# Shaping a minibinder for a Streptococcus sobrinus aminotransferase-fold enzyme

Let's begin with an arginine. It sits on a target loop beside valine and isoleucine, a positive charge at the edge of an oily surface. Our target is a class I/II aminotransferase-fold, pyridoxal phosphate-dependent enzyme from Streptococcus sobrinus, and our binder has 66 residues and two helices. Every structure and outcome here is computed, and none is measured.

The target sequence: FSKDAALAGLRVGYGIGNPELMAVIKAVKNSVNPYNVNSLSERLATAAVQDWAYYEDTCQKIMATRDWFSEELQALGFEVLPSSANFILTKSVVPTEGLFNYLESKKIYVRYFPKVERIKDYLRISIGSQEEMEKVVMVIQEVLG

The starting binder: SNIAKRYNIKQLYHIIGVMYYIFVQLAEILEEEGDRASDETKQMFKQVDAAISIFTAEYKRKIAQQ

Co-folded model of the target and the binder:
């Protein structure tokens, strides 16, 4: 739980080697935009479909833990956004800032983007080991009562 | 035309996941750089934000057809 969430958010997902996806990531990091809206969407959709087959074969443990964690949160009433990375975005049944502060008080460091309209009500939670994610679920259950 | 229609439910879910990964990368850059962030970064952020909306709408439409 002490992993640096900012570094986790900057990592390319496990097993990602798709050249088109890597090109988009490099453009983002270099602050260069060679795309228009339709071209970017098409390139991301194409790359995602190609990369998913490779990613699924090589990253099964992380995917299994992520999917388990997502299902546990959904059972608690949380919304979980689609994820193809080593993190999820989840919206709590309780106020987001309160959960963020509680998790931090338990030394669980997540990311919170209150100024980003699309995800202002979500927390980004990095996926660690199964044991680590089980502990996160237990801490979340404490706040839900 | 809506290119999201070309994909099935499973593909759309994965594509949206990739788009959110890119979106979070851009959101982190914008948070760190604030007003100093390049126009290119701001433009890509808006483009990915729009793409998420389009693909999510199609995903929800296909789920509702079930």
């Amino acid at each position: 739980f002490s992993k640096d969430a900012a570094l986790a958010g900057l990592r390319v997902g496990y097993g990602i080697g798709n050249p088109e996806l890597m090109a988009v990531i490099k453009a983002v990091k270099n602050s260069v935009n060679p795309y228009n809206v339709n071209s970017l969407s098409e390139r991301l959709a194409t790359a995602a479909v190609q990369d998913w087959a490779y990613y699924e074969d090589t990253c099964q443990k992380i995917m299994a833990t992520r999917d388990w964690f997502s299902e546990e949160l959904q059972a608690l009433g949380f919304e979980v956004l689609p994820s193809s990375a080593n993190f999820i975005l989840t919206k709590s049944v309780v106020p987001t800032e309160g959960l963020f502060n509680y998790l931090e008080s338990k030394k669980i460091y997540v990311r919170y983007f209150p100024k980003v309209e699309r995800i202002k009500d979500y927390l980004r939670i990095s996926i660690g080991s199964q044991e680590e994610m089980e502990k996160v679920v237990m801490v979340i259950q404490e706040v839900l009562g | 035309s809506n290119i999201a229609k070309r994909y099935n439910i499973k593909q759309l879910y994965h594509i949206i996941g990739v788009m959110y990964y890119i979106f979070v990368q851009l959101a982190e850059i914008l948070e760190e750089e604030g007003d100093r962030a390049s126009d290119e970064t701001k433009q890509m952020f808006k483009q990915v934000d729009a793409a998420i909306s389009i693909f999510t709408a199609e995903y929800k439409r296909k789920i509702a057809q079930q």

That arginine is the target's R118, which the binder's second helix engages through D49, I52 and S53. The first helix lays Y20, F23 and V24 against the hydrophobic surface nearby. Each candidate makes substitutions in the binder, starting from the best design so far.

## Q11V

Q11V is expected to leave binding as it is. This first-helix glutamine rests against the target's V49, while valine touches W52 instead. One small contact seems to replace another, and we keep the starting design.

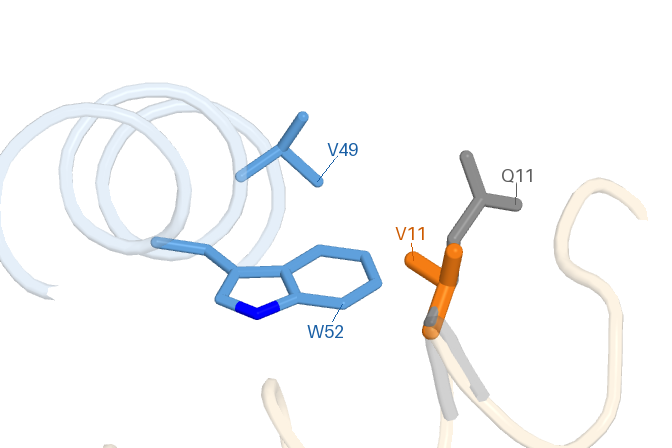
Q11V beside the target's V49 and W52, with the old side chain gray, the new one orange and target residues blue. Each close-up shows one of several predicted models, with close polar atoms joined by dashes; the discussion ignores those that don't recur across predictions.

## H14V+I52W

With H14V+I52W in place, predicted binding falls. Binder H14 had hydrogen-bonded to the target's S84 and A48 backbone, and I52 had leaned on R118. The candidate has no reliable modelled placement, so we have no new contacts to read and cannot assign the blame.

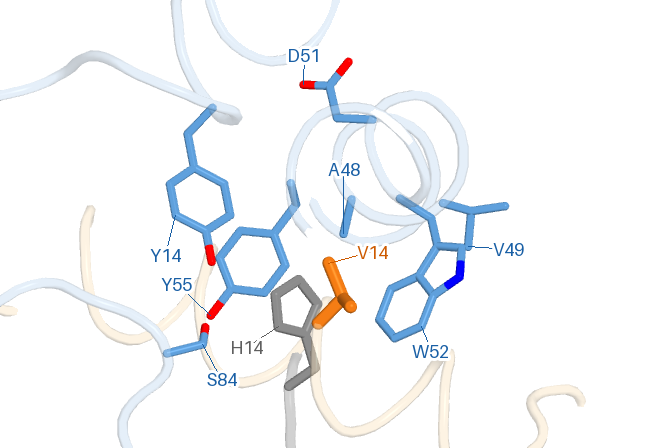
H14V with the target's A48, W52 and S84.

## K10D

As for K10D, the binder is predicted to hold the target much as before. This first-helix lysine has no lasting partner, and aspartate reaches the target's W52. A carboxylate has little to offer an aromatic face, which may explain the indifference.

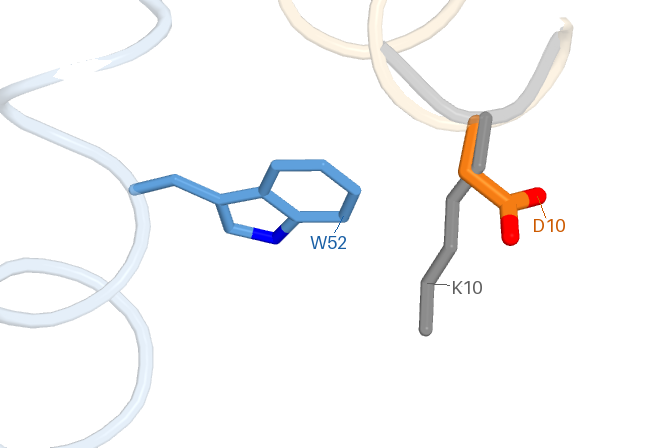
K10D beside the target's W52.

## M19F+A51Q

With M19F+A51Q introduced, predicted affinity rises. On the first helix, methionine touches the target's L44, and phenylalanine covers both L44 and S41. On the second, alanine only grazes S41, whereas glutamine hydrogen-bonds to it. Better coverage of this target helix is a plausible reason, though neither substitution is isolated. We carry both forward.

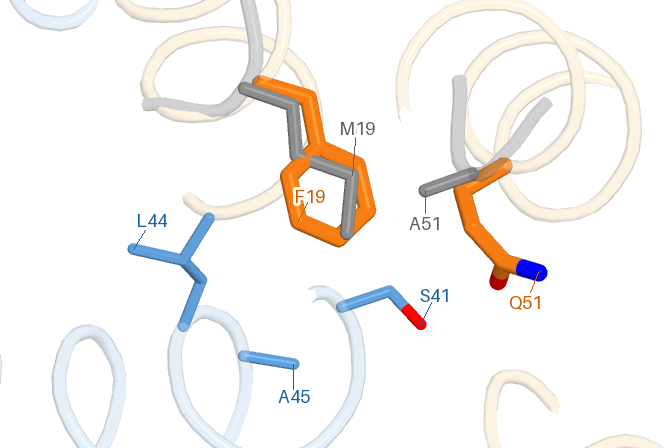
M19F+A51Q with the target's S41, L44 and A45.

## A27K+I29F

A27K+I29F is expected to weaken binding greatly. The binder's small A27 fits against the target's F113 and V116, and lysine retains only V116. Position 29 moves from the target's V28 to S31, and binder E31 loses its salt bridge to R111. Added bulk and charge may disturb this end of the first helix.

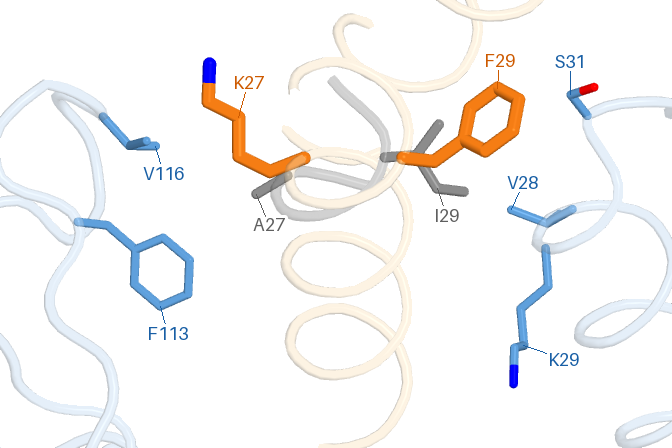
A27K+I29F with the target's V28, S31, F113 and V116.

## R6F+Y20M

With R6F+Y20M in place, predicted binding drops sharply, and the binder shifts. In the binder's opening loop, phenylalanine gives up R6's salt bridge to the target's E42. Y20 had spanned the target's L81, L89 and R118, but methionine reaches only R118. Losing either the charge pair or the broad ring could be costly.

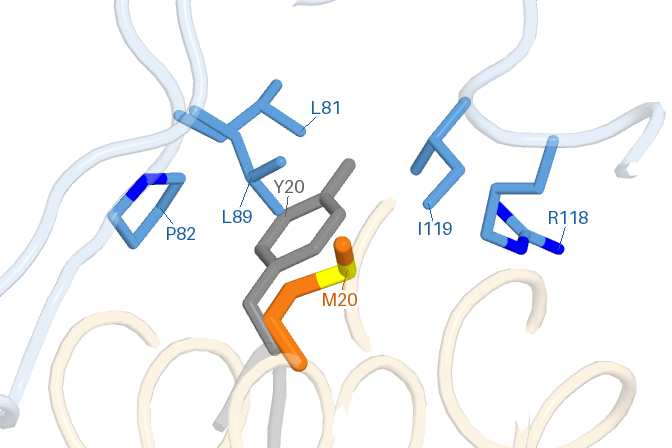
Y20M with the target's L81, L89 and R118.

## K10D

Now in the M19F+A51Q background, K10D is predicted to bind just like the best design so far. Here the lysine touches the target's W52 and pairs with E56, while aspartate makes no stable contact. That salt bridge appears dispensable, perhaps because water competes for it.

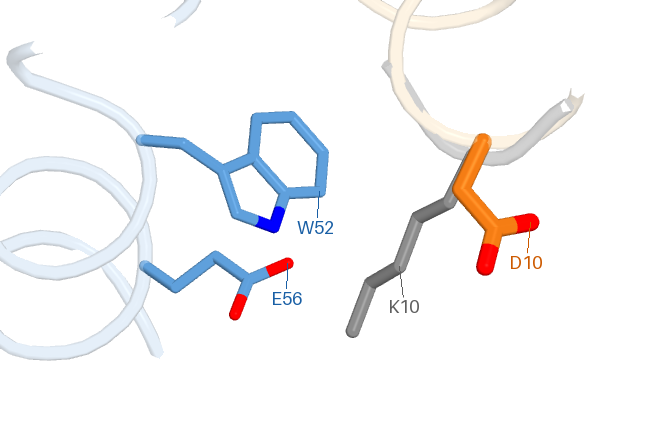
K10D near the target's W52 and E56.

## V18K

With V18K introduced, predicted affinity holds steady. This first-helix valine only skims the target. Lysine lies along the target's L21, A48 and S84, forms a salt bridge with D51 and hydrogen-bonds to the S84 backbone. The cost of taking a charge out of water, or contacts lost elsewhere, may cancel these gains.

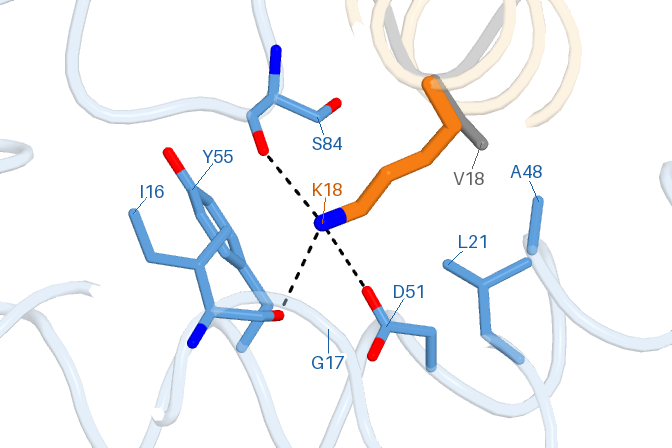
V18K with the target's L21, A48, D51 and S84.

## I29A+E31M

I29A+E31M is expected to weaken binding. Alanine loses the hold that I29 had on the target's V28. Methionine trades E31's salt bridge with R111 for contact with F113, while binder V24 and A27 come away from that ring. Both substitutions involving I29 so far have fared poorly, but each had a companion, so its importance stays uncertain.

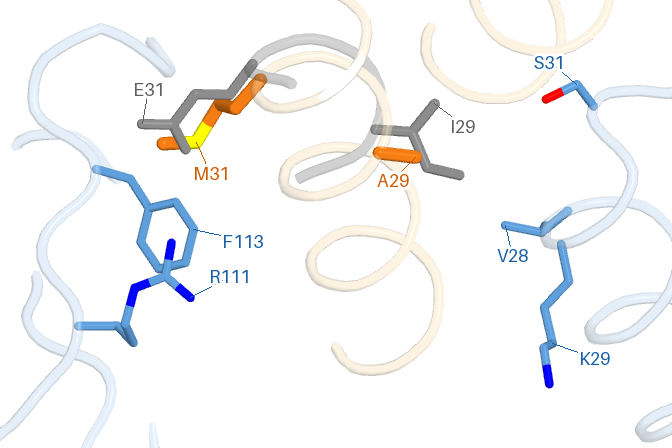
I29A+E31M with the target's V28, R111 and F113.

## Y20W+E33Q

With Y20W+E33Q in place, predicted binding falls. Tryptophan keeps the tyrosine's target partners, L81, L89 and R118, and adds I119. At position 33, glutamine loses a faint contact with the target's S31. The contacts alone do not explain the decline.

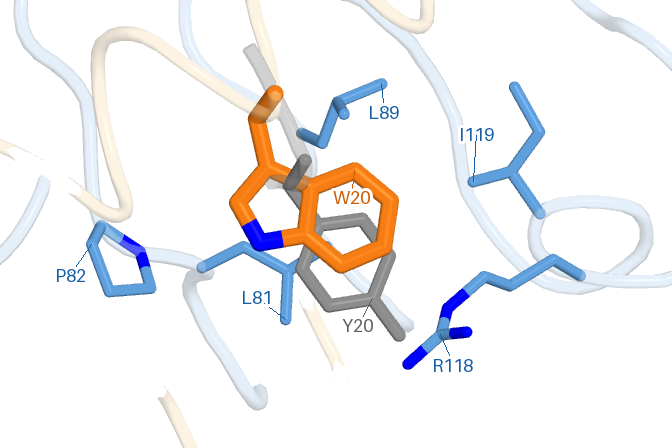
Y20W with the target's L81, L89, R118 and I119.

## E33Q

Taking E33Q alone, we get about the same predicted binding as the best design so far. Neither the charge nor the brush with the target's S31 seems to matter. That points to Y20W as the liability in the previous candidate. Since the methionine candidate also did poorly, this surface may suit tyrosine's particular size and shape.

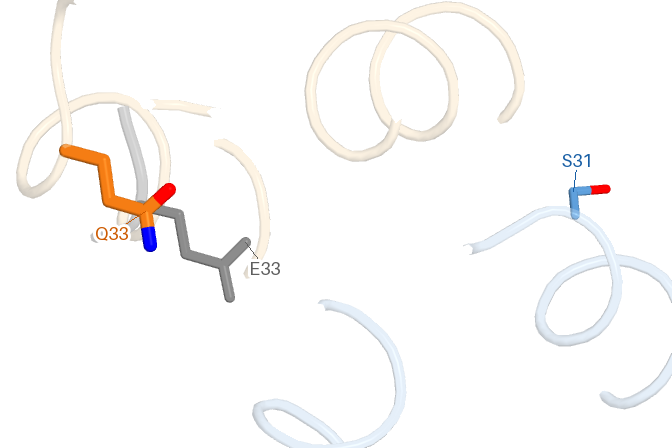
E33Q near the target's S31.

## H14F

With H14F introduced, predicted affinity rises. Histidine touches the target's A48, W52 and Y55 and hydrogen-bonds to S84. Phenylalanine gives up the side-chain hydrogen bond, keeps the one from its backbone, and settles against the target's Y14 and S84 as the binder shifts. A nonpolar ring is easier to bury and may allow a better seating. H14F joins the best design so far.

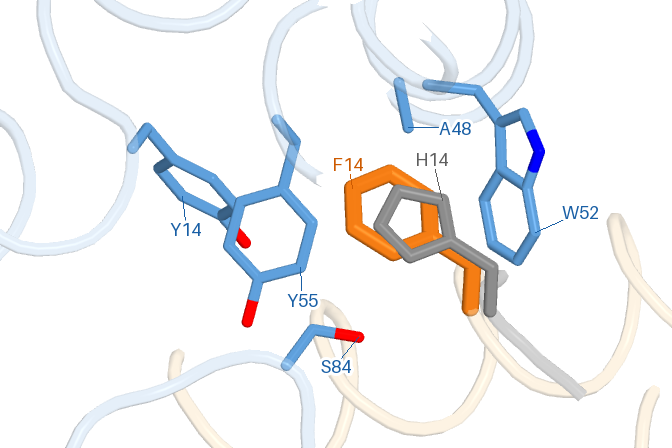
H14F with the target's Y14, A48, W52, Y55 and S84.

## K10D+G17A+V18P+Q25H

K10D+G17A+V18P+Q25H is expected to weaken binding substantially. Aspartate finds the target's W52, histidine finds K29, and alanine presses against P82, S83 and S84, which glycine had only grazed. Proline makes little contact, and binder F14 loses its hold on the target's Y14 and S84. K10D was neutral earlier, so crowding at position 17 or a helix-distorting proline at 18 are likelier causes, though neither is isolated.

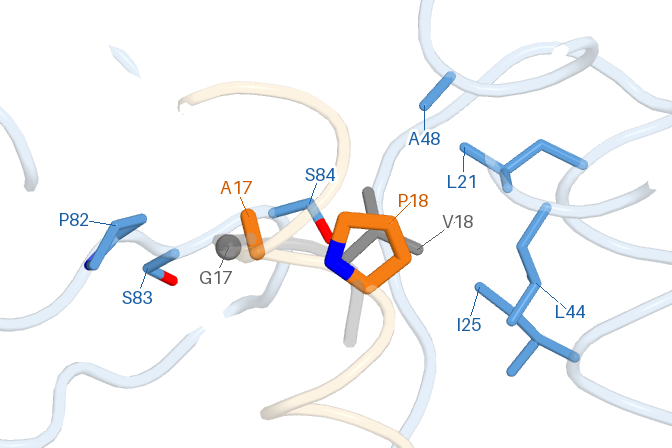
G17A and V18P with the target's L21, A48, P82, S83 and S84.

## Q51D

With Q51D in place, predicted binding falls. Since H14F, this second-helix glutamine has had no stable partner, and aspartate actually gains a hydrogen bond to the target's S41. So the contacts don't account for the result. Aspartate's poor helix propensity or the cost of burying its charge might.

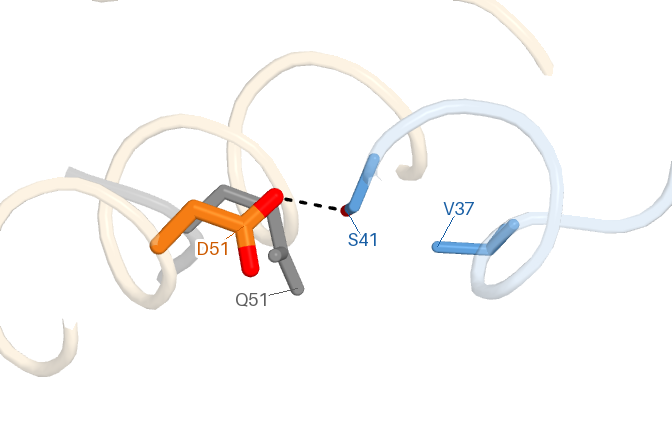
Q51D with the target's V37 and S41.

## I22L+F55P

As for I22L+F55P, the binder is predicted to grip the target more loosely. Leucine, branched differently from isoleucine, loses the first helix's contact with the target's I25. Position 55 has no lasting contact either way, but proline could disrupt the second helix. Either substitution might be responsible.

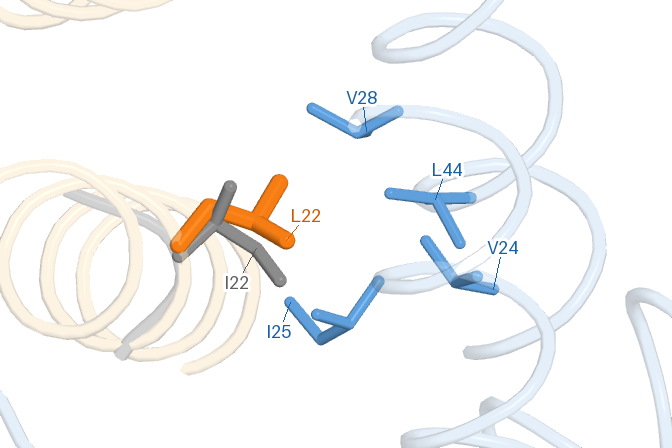
I22L with the target's V24, I25, V28 and L44.

## F14H+Q51M

With F14H+Q51M introduced, predicted affinity falls. Histidine regains its contacts with the target's A48, W52 and Y55 and its side-chain hydrogen bonding, while methionine reaches L40 and S41, which glutamine was not holding. More contact again brings no benefit. This fits the earlier preference for F14, although methionine may contribute.

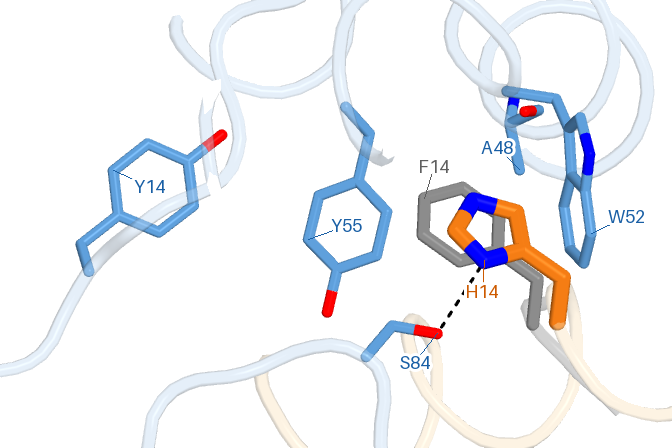
F14H with the target's Y14, A48, W52, Y55 and S84.

## F14H+F19M+A50K+Q51A

F14H+F19M+A50K+Q51A is expected to weaken binding markedly. Histidine resumes its old contacts, M19 touches the target's S41 and L44, and A51 touches S41. Position 50 has no partner before or after. This is the starting design plus a lysine, so the drop is consistent with undoing the earlier gains, even though F19 and Q51 had no stable contacts left to lose.

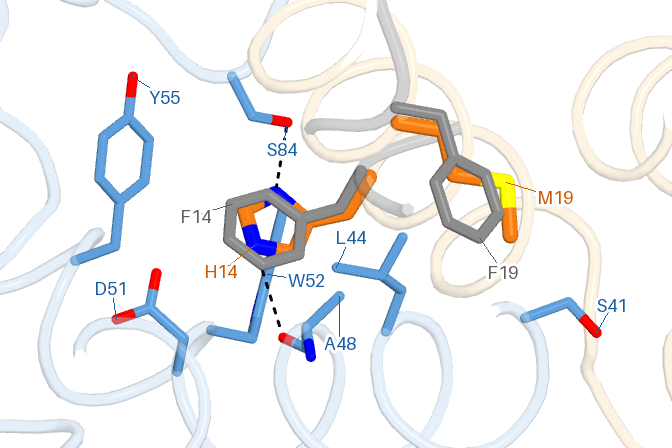
F14H and F19M with the target's S41, L44, A48, W52 and S84.

## V18I+Y21M+E31I+Q47R

With V18I+Y21M+E31I+Q47R in place, predicted binding rises, and the binder shifts again. Isoleucine at 18 firms up a faint contact with the target's S84. Methionine at 21 keeps tyrosine's partners A85 and F87 and exchanges L10 for A48. Isoleucine at 31 swaps the R111 salt bridge for contact with F113, while arginine at 47, previously unpartnered, only brushes V32.

A better nonpolar fit along the first helix may explain this, but no single substitution earns the credit. Notice that E31M made a similar swap in a weaker candidate, so that swap is no guarantee. We keep all four.

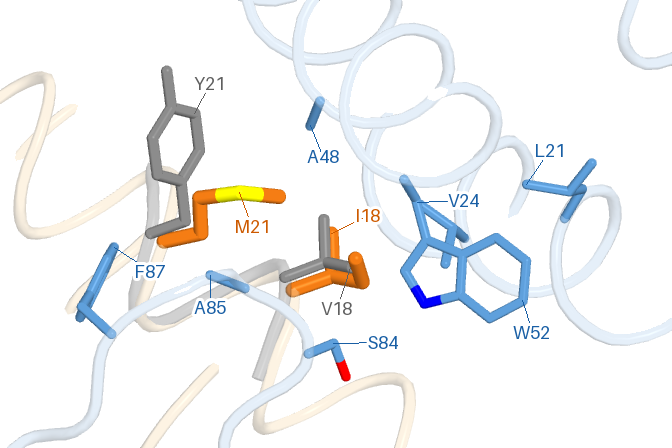
V18I and Y21M with the target's A48, S84, A85 and F87.

## What the target asks of a binder

That last candidate is the best overall. It carries H14F+V18I+M19F+Y21M+E31I+Q47R+A51Q, has a confidently modelled interface, and is predicted to bind far better than the start.

Its sequence: SNIAKRYNIKQLYFIIGIFYMIFVQLAEILIEEGDRASDETKQMFKRVDAQISIFTAEYKRKIAQQ

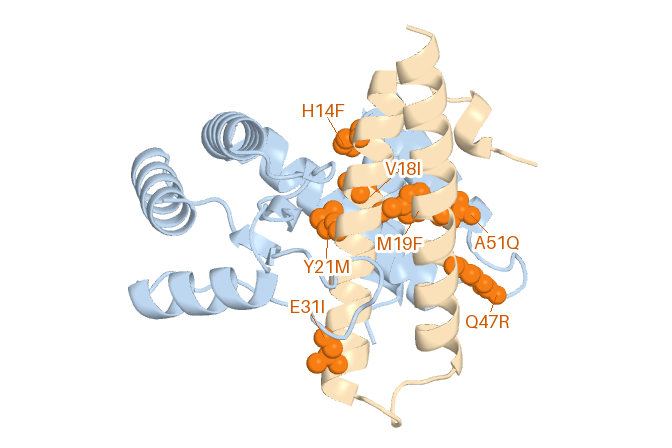
The final complex, with the target pale blue, the binder pale orange and side chains that differ from the start as orange spheres.

The predictions favor a largely nonpolar first helix. That means phenylalanine at 14, with its backbone bonded to the target's S84, and tyrosine at 20, across L81, L89 and R118. The best design also sets I18 against S84, M21 and V24 against F87, F23 and a small A27 against V116, and I31 against F113, though these are not tested singly. F19 and Q51 are favored as a pair.

Polar anchors complete the modelled interface: binder E28 pairs with the target's R111, while D49 and S53 hold R118, the arginine we began with. These are never varied, so their value is inferred from the structure.

The predictions disfavor aspartate at 51 and probably any resizing of Y20. More tentatively, they discourage proline within the helices, crowding at 17 or 27, and replacing I29. Substitutions at 10, 11 and 33 make little predicted difference, and an extra hydrogen bond or salt bridge does not by itself make a design better.